Side-chain swaps in an antibody against a LytTR domain protein

The starting design is an antibody Fv with no settled position on its target, the LytTR family transcriptional regulator DNA-binding domain-containing protein of Brochothrix thermosphacta. Every structure and binding outcome here is computed, and none comes from measurement.

Target: MSKKIRLPCENILYFEKKRRLVIITTLHEVFSPYLTTTEVLKQLDTSFIQIHRSYIINSRYVINSGNNKVTVTDSHEEIINLPIGRTFQQSVKQKLRRL

Starting design: VH: EVQLVESGGGLVQPGGSLRLSCAASGFTFSDAWMNWVRQAPGKGLEWVGEIKTKAKDYTTHYAESVKGRFTISRDDSKNSLYLQMNSLKTEDTAVYYCARGNQPYISLGGVYPDDMPWGQGTTVTVSS VL: DIVMTQTPLSLSVTPGQPASISCKSSQSLGSGYVPTQLNWVLQKPGQSPQRLIYEVSNRDSGVPDRFSGSGSGTDFTLKISRVEAEDVGVYYCMQSLNLITFGQGTKLEIK

Here is the predicted structure of the unmutated complex.
Amino acid sequence: MSKKIRLPCENILYFEKKRRLVIITTLHEVFSPYLTTTEVLKQLDTSFIQIHRSYIINSRYVINSGNNKVTVTDSHEEIINLPIGRTFQQSVKQKLRRL
Amino acid sequence: EVQLVESGGGLVQPGGSLRLSCAASGFTFSDAWMNWVRQAPGKGLEWVGEIKTKAKDYTTHYAESVKGRFTISRDDSKNSLYLQMNSLKTEDTAVYYCARGNQPYISLGGVYPDDMPWGQGTTVTVSS
Amino acid sequence: DIVMTQTPLSLSVTPGQPASISCKSSQSLGSGYVPTQLNWVLQKPGQSPQRLIYEVSNRDSGVPDRFSGSGSGTDFTLKISRVEAEDVGVYYCMQSLNLITFGQGTKLEIK
Repeated sequence: MSKKIRLPCENILYFEKKRRLVIITTLHEVFSPYLTTTEVLKQLDTSFIQIHRSYIINSRYVINSGNNKVTVTDSHEEIINLPIGRTFQQSVKQKLRRL
Repeated sequence: EVQLVESGGGLVQPGGSLRLSCAASGFTFSDAWMNWVRQAPGKGLEWVGEIKTKAKDYTTHYAESVKGRFTISRDDSKNSLYLQMNSLKTEDTAVYYCARGNQPYISLGGVYPDDMPWGQGTTVTVSS
Repeated sequence: DIVMTQTPLSLSVTPGQPASISCKSSQSLGSGYVPTQLNWVLQKPGQSPQRLIYEVSNRDSGVPDRFSGSGSGTDFTLKISRVEAEDVGVYYCMQSLNLITFGQGTKLEIK
């Protein structure tokens, strides 16, 4: 890409890793840059939690969490259920309890 | 094209009040943290305060020199930023500018159209 | 609060000669994970301020390539390779990591 696009972190709902792409779902639109999850996590603050090898969520938009899923919404209009990976269950439980 | 246009300045006596406006266009105003910056005659630039977005509960912060006297607000439906100035002092005499603020973001490659011209400002004169 | 200190505060330059302005911050303006939030702003005589450089070294649109920024940590530099008459004005460094703080300004004049 020859363009630099600036995405305010507060507008990001979650990231999804698909092969060489990271799908970034925001309040306004979706982006699909070539990134690794490691590169994404380096730019994020503690409000973002990796819940699965393929998913990083913004805890600001979490409305519900269970043992194996997290529910995210953008002002209660769209409901998105994302799985919690087995190796992430304890860290997610701790991080969401603090929030 | 990003545009920020300040208005509402004028002559006011010490102890008086004045309300400044800033009209925004060319970007999604409701997603941007906003600031007021001022410049007294012959002096440098001084940050006045900020207001964040709805996502941050419209939280405000102020320079110590204006805290308790100035109030920043916004109306996202009108793409407008406001500065209510009360208990004005002669040292508040300045040109007042509005500007987009810093906020956490992720950069995706390429050239960001980050043209953020400062308007001509609006002049506030506090004099007896 | 983050304090920004500029040197020199005044600079008189013969046209065609280089100019260099230093800016030091009281604390680091970024990390390897957060882009360094150091900006340079120019206010030409009788005009409103306009940003020249963001994130240390990125020129804004329309800024000539004779302007370059560099630095890291707490030490930053703006260089003008060949000063022209249109470059006169006051140059500010500005941090935008935690709120906004300006340096004192450096007045650039042509002699």

Binder residues are labelled heavy or light and numbered sequentially along each chain. Each variant is compared with the parent sequence, the best design so far.

The first variant pairs heavy Trp33Tyr in CDR-H1 with light Asn58Glu in CDR-L2. With the parent's position uncertain, neither old residue has assignable contacts. Predicted binding is weaker. One swap shrinks an aromatic side chain and the other adds a negative charge, but no reliable interface shows which matters.

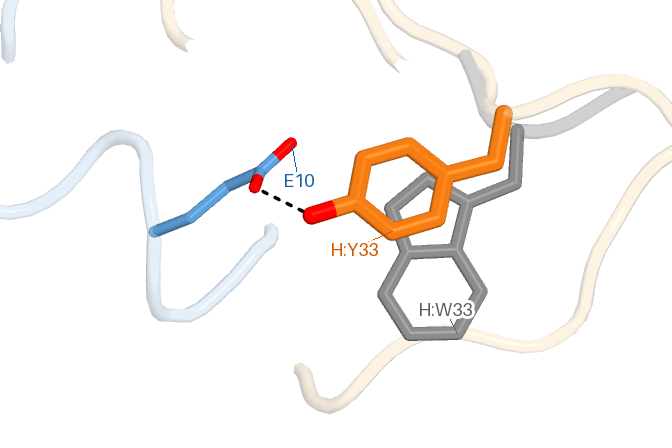
Heavy Trp33Tyr near target Glu10, with the old side chain gray, the new one orange and target residues blue. Throughout, dashed lines are the polar contacts of just the one model drawn; some don't hold up in repeat predictions, and the text doesn't count them.

Heavy Gly101Gln and Gly109Gln put polar side chains on two CDR-H3 glycines, and the result is weaker predicted binding. Glycine allows unusual backbone angles, so the loop may lose useful shapes.

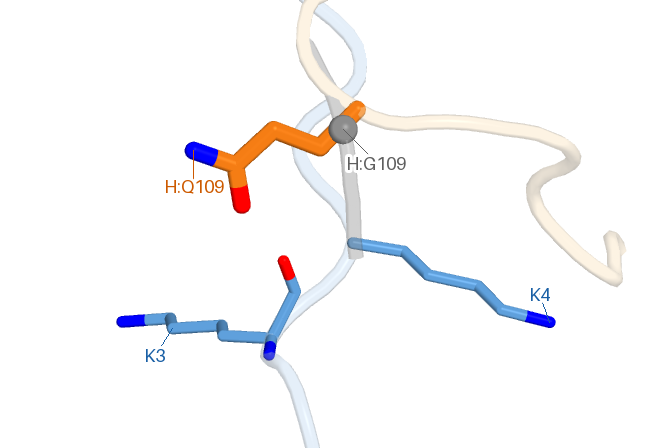
Heavy Gly109Gln with target Lys3 and Lys4.

In the same loop, heavy Pro104Leu and Tyr105Leu replace two rings with branched hydrocarbons. This variant is predicted to bind more weakly. It gives up a backbone restraint and an aromatic face together, and either loss could be responsible.

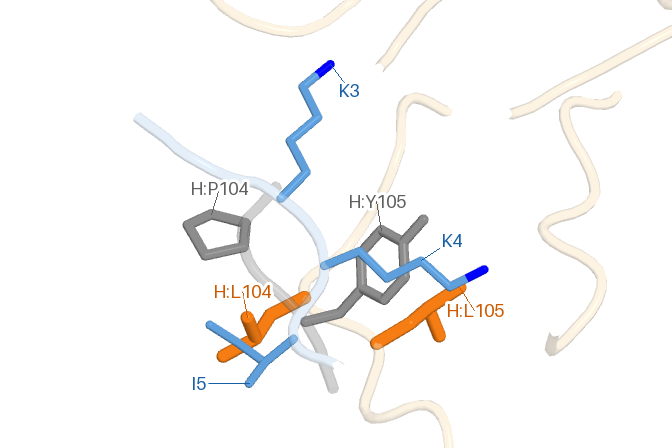
Heavy Pro104Leu and Tyr105Leu near target Lys3, Lys4 and Ile5, with the old binder overlaid on the new pose.

Heavy Leu108Glu alone turns a hydrophobic CDR-H3 residue acidic. Predicted binding weakens. The complex remains uncertain, but a charge would be costly if this position needs to be buried.

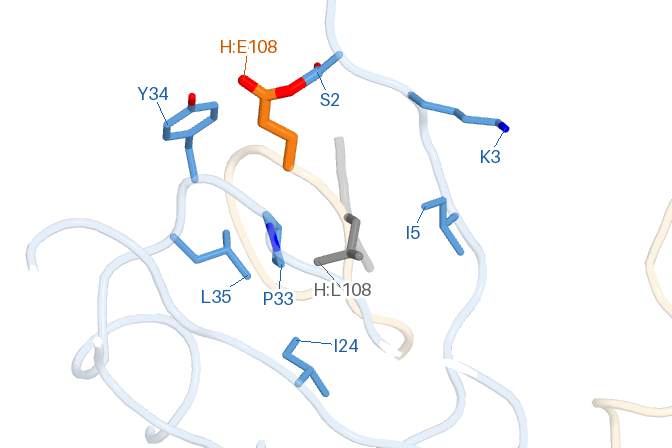
Heavy Leu108Glu among target Ile5, Ile24, Pro33 and Leu35.

Next, heavy Tyr105Trp enlarges an aromatic side chain while light Tyr33Phe removes a hydroxyl in CDR-L1. The pair gives weaker predicted binding, so keeping both positions aromatic is evidently not enough to match the parent.

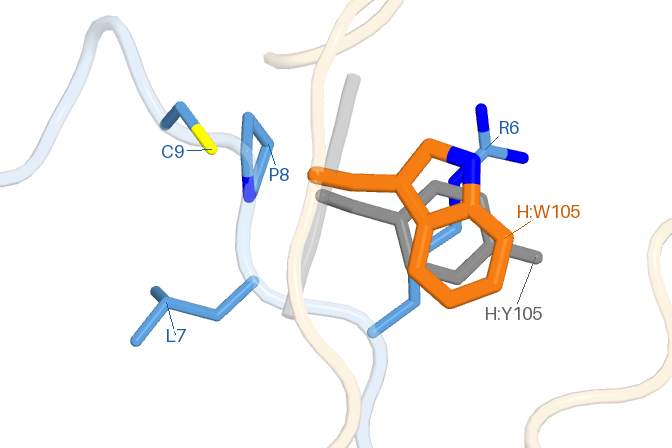
Heavy Tyr105Trp beside target Arg6, Leu7, Pro8 and Cys9.

Heavy Tyr105Gln and Val111Tyr remove a ring at one point in CDR-H3 and add one at another. Predicted binding is again weaker. Tyrosine may be preferred at heavy 105, although each of these replacements comes with a second swap.

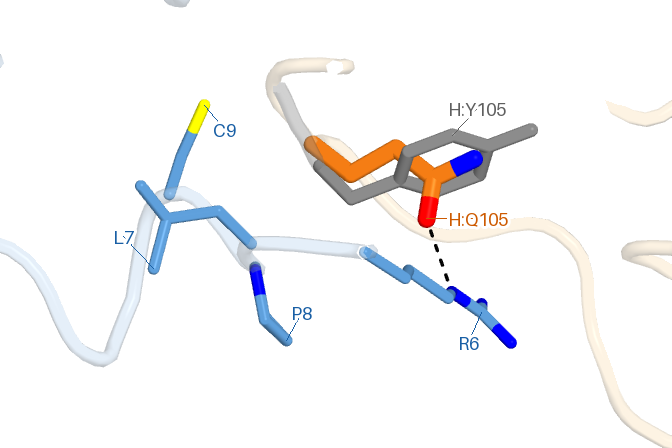
Heavy Tyr105Gln beside target Arg6, Leu7, Pro8 and Cys9.

Heavy Gly109Ser adds a small polar side chain. The variant is computed to bind more weakly. Together with the earlier glutamine variant, this suggests that the loop benefits from glycine's flexibility or small size here.

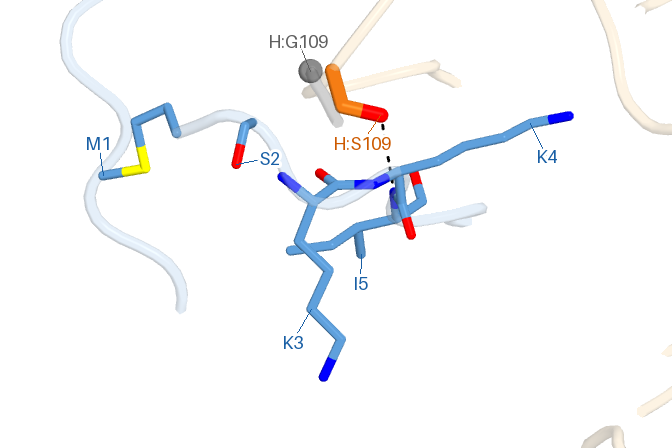
Heavy Gly109Ser with target Met1 through Ile5.

Heavy Lys56Asn removes a charge from CDR-H2, and heavy Pro104Phe adds an aromatic ring to CDR-H3. Together they weaken predicted binding. Loss of proline's stiffness is again a possible cause, with no dependable contacts to confirm it.

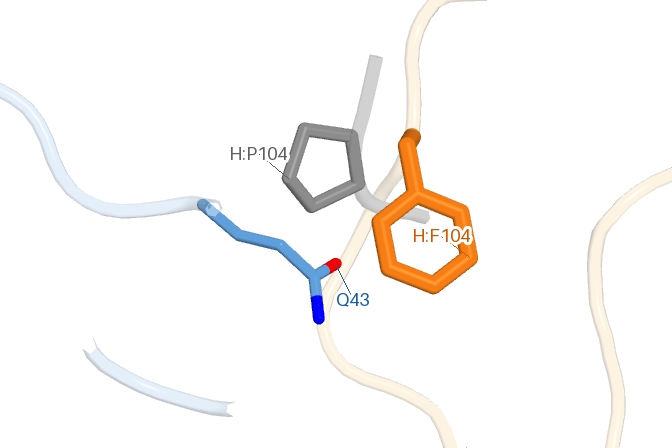
Heavy Pro104Phe near target Gln43, with the old binder overlaid on the new pose.

Heavy Gln103His and Leu108Ile introduce an imidazole and move a side-chain branch closer to the backbone. Predicted binding comes out weaker, and the antibody's placement is too uncertain to explain why.

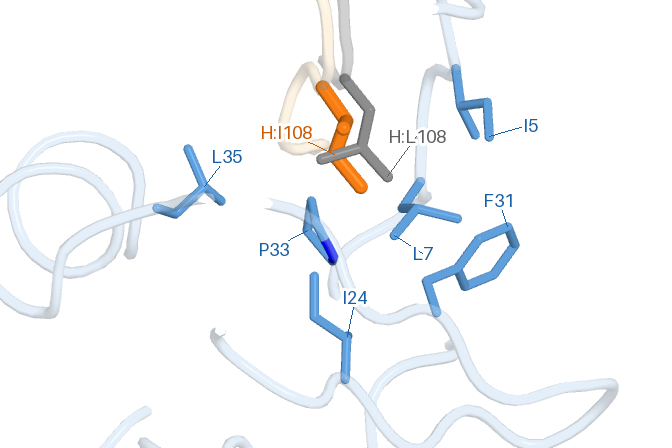
Heavy Leu108Ile among target Ile5, Leu7, Phe31 and Pro33.

Heavy Gly110Arg puts a long, positive side chain on another loop glycine. Weaker predicted binding follows, perhaps because of bulk, charge or lost flexibility. The starting design is still the parent sequence.

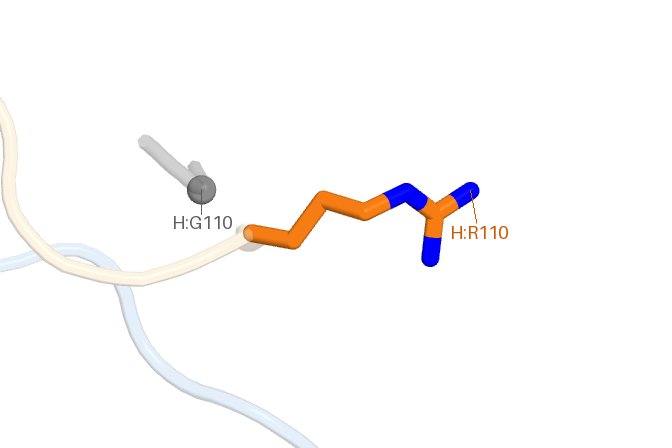
Heavy Gly110Arg, with the old binder overlaid on the new pose and no target residue near enough to draw.

Heavy Ile106Phe and Val111Asp replace two branched CDR-H3 residues, neither with assignable contacts, by an aromatic and an acid. Predicted binding is much stronger, and this variant becomes the parent sequence. The antibody now has a defined position. Heavy Phe106 forms a backbone-to-backbone hydrogen bond with target Leu7 and nestles among target Ile12, Phe15, Ile24, Leu35, Val40, Gln43 and Leu44. Heavy Asp111 only grazes target Lys4. A broad, rigid ring suits this mostly hydrophobic pocket because it can bury much nonpolar surface at little cost in freedom of motion. Phenylalanine is therefore the likelier cause, though the swaps are not tested apart.

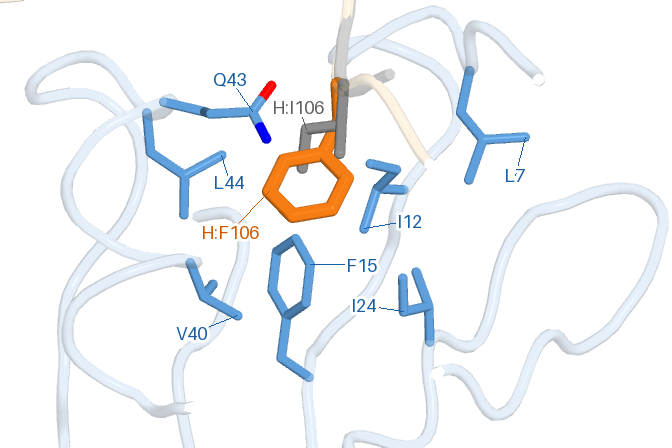
Heavy Ile106Phe among target Leu7, Ile12, Phe15, Ile24, Val40, Gln43 and Leu44.

Heavy Pro113Asp and Asp114Glu alter the far end of CDR-H3, where the proline brushes target Arg6 and the aspartate forms a salt bridge with it. Predicted binding is stronger, and both swaps are kept. Heavy Asp113 lightly touches target Lys4, while heavy Glu114 retains only a glancing contact with target Arg6. Elsewhere, heavy Trp33 comes to rest against target Glu10. With the salt bridge gone, the local contacts do not explain the gain; a shift in how the loop seats the antibody is one possibility.

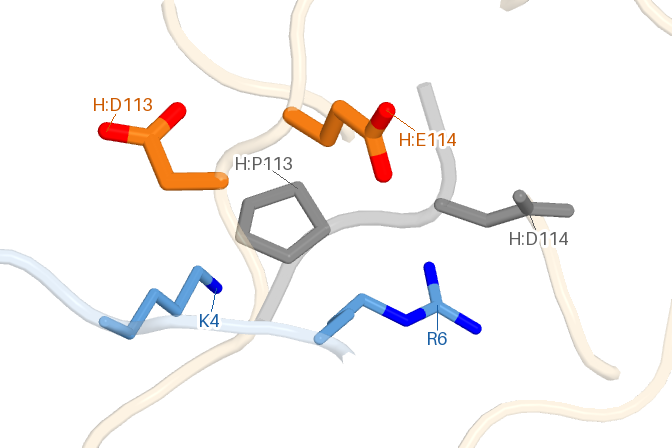
Heavy Pro113Asp and Asp114Glu near target Lys4 and Arg6, with the old binder overlaid on the new pose.

Heavy Ala55Pro changes a CDR-H2 residue that lies against target Glu10 and hydrogen-bonds through its backbone to target Arg60. The swap strengthens predicted binding and joins the parent sequence. Proline keeps both interactions, although a backbone hydrogen bond from heavy Asp111 to target Lys4, at a previously marginal contact, is lost. Since proline's ring restricts backbone rotation, it may help by holding the loop in a shape that already fits.

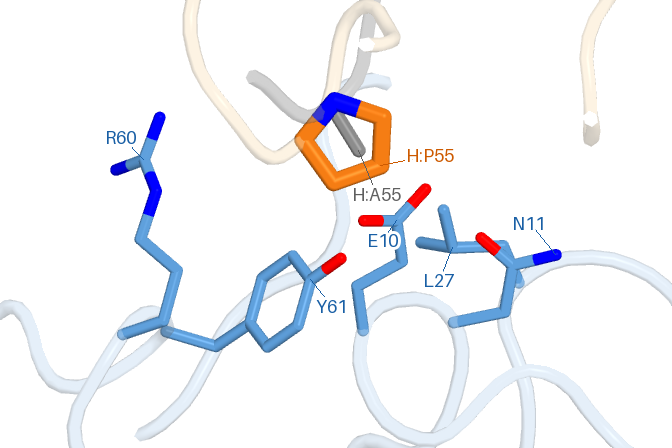
Heavy Ala55Pro with target Glu10, Asn11, Leu27, Arg60 and Tyr61.

Heavy Phe106Ile and Asp111Pro revisit the ring in the hydrophobic pocket and the acid that skims target Lys4. Predicted binding is much weaker, so the parent stands. Heavy Ile106 keeps the backbone bond to target Leu7 and still meets Ile12, Phe15 and Gln43, but no longer packs against Ile24, Leu35, Val40 or Leu44. Heavy Leu108 also loses its packing with target Ile5, while heavy Pro111 skims Lys4 as aspartate does. An underfilled pocket is the likely explanation, though the new proline could also distort the loop.

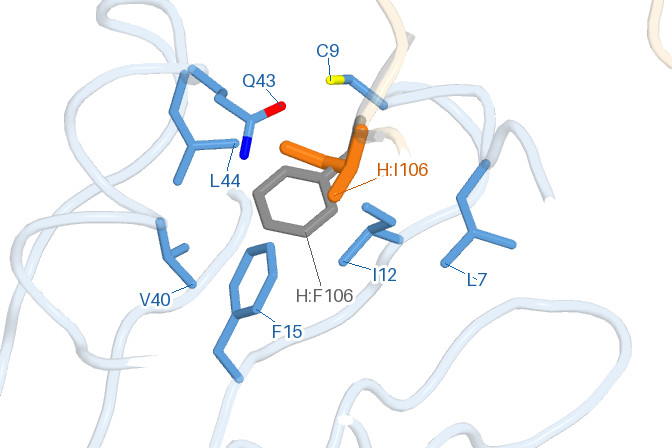
Heavy Phe106Ile among target Leu7, Ile12, Phe15, Val40, Gln43 and Leu44.

Heavy Lys56Ser shortens a residue that leans on target Glu10, and light Ser31Lys changes a CDR-L1 residue with no lasting target contact. The variant is predicted to bind more strongly, and both swaps carry forward. Heavy Ser56 hydrogen-bonds to target Glu10, whereas light Lys31 still finds no steady partner. A short hydroxyl side chain can engage a carboxylate without immobilizing a long, flexible one. That points to the serine, although a contribution from the light chain cannot be excluded.

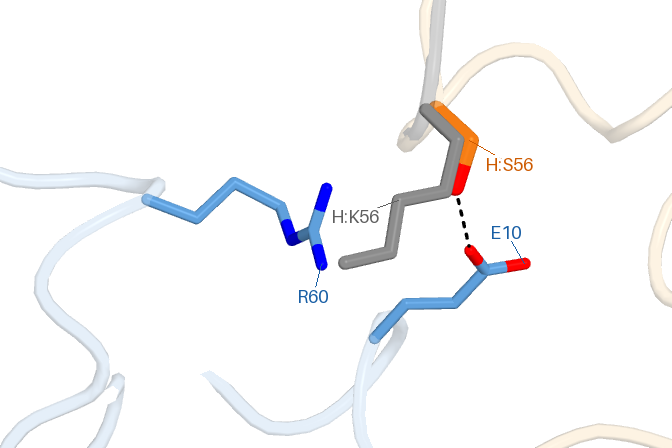
Heavy Lys56Ser with target Glu10 and Arg60.

Heavy Ser107Ile and Tyr112Pro change a serine whose backbone hydrogen-bonds to target Gln43 and a tyrosine that lies across target Lys4 and Arg6. Predicted binding is weaker, and neither swap is kept. Heavy Ile107 preserves the backbone bond and adds packing against target Arg6, and heavy Asp31 gains contact with target Pro8. Heavy Pro112 still meets Arg6 but loses Lys4. Aromatic rings pair well with long, positive side chains, so losing the tyrosine, or constraining the loop, may outweigh the added contacts.

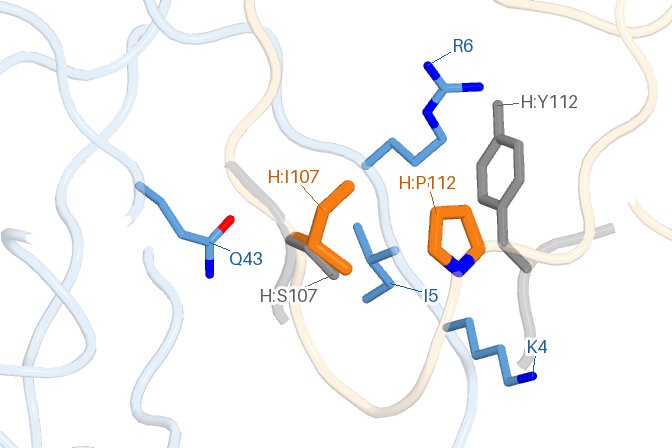
Heavy Ser107Ile and Tyr112Pro with target Lys4, Ile5, Arg6 and Gln43.

The best design overall carries heavy Ala55Pro, Lys56Ser, Ile106Phe, Val111Asp, Pro113Asp and Asp114Glu, plus light Ser31Lys. Its interface is confidently modelled, and its predicted binding is much stronger than that of the starting design.

Final design: VH: EVQLVESGGGLVQPGGSLRLSCAASGFTFSDAWMNWVRQAPGKGLEWVGEIKTKPSDYTTHYAESVKGRFTISRDDSKNSLYLQMNSLKTEDTAVYYCARGNQPYFSLGGDYDEDMPWGQGTTVTVSS VL: DIVMTQTPLSLSVTPGQPASISCKSSQSLGKGYVPTQLNWVLQKPGQSPQRLIYEVSNRDSGVPDRFSGSGSGTDFTLKISRVEAEDVGVYYCMQSLNLITFGQGTKLEIK

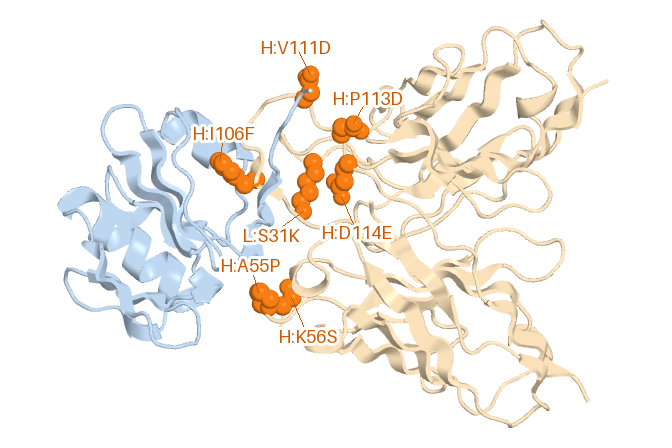
The final complex, with the target pale blue, the binder pale orange and side chains that differ from the start as orange spheres.

Against this target, the predictions favor a CDR-H3 that pairs backbone to backbone with target Cys9, Leu7 and Ile5, through heavy Pro104, Phe106 and Leu108 respectively. Heavy 106 appears to need an aromatic ring large enough to fill the hydrophobic pocket. Leucine at heavy 108 covers target Ile5, Leu7, Phe31 and Pro33, while heavy Tyr105 lies along target Arg6 to Pro8 and heavy Tyr112 meets target Lys4 and Arg6.

Around that core, the favored design offers hydrogen-bond donors to target Glu10 from heavy Trp33, Thr53 and Ser56, with a rigid proline at heavy 55. Heavy Asp31 hydrogen-bonds to target Asn11 and His28, light Tyr33 rests on target Lys42, and light Glu55 forms a salt bridge with target Arg6. The predictions argue against an acid at heavy 108, serine for the glycine at heavy 109 and arginine for the glycine at heavy 110. On the less direct evidence of paired swaps, they also discourage a smaller side chain at heavy 106 and the replacement of heavy Trp33, Pro104, Tyr105 or Tyr112.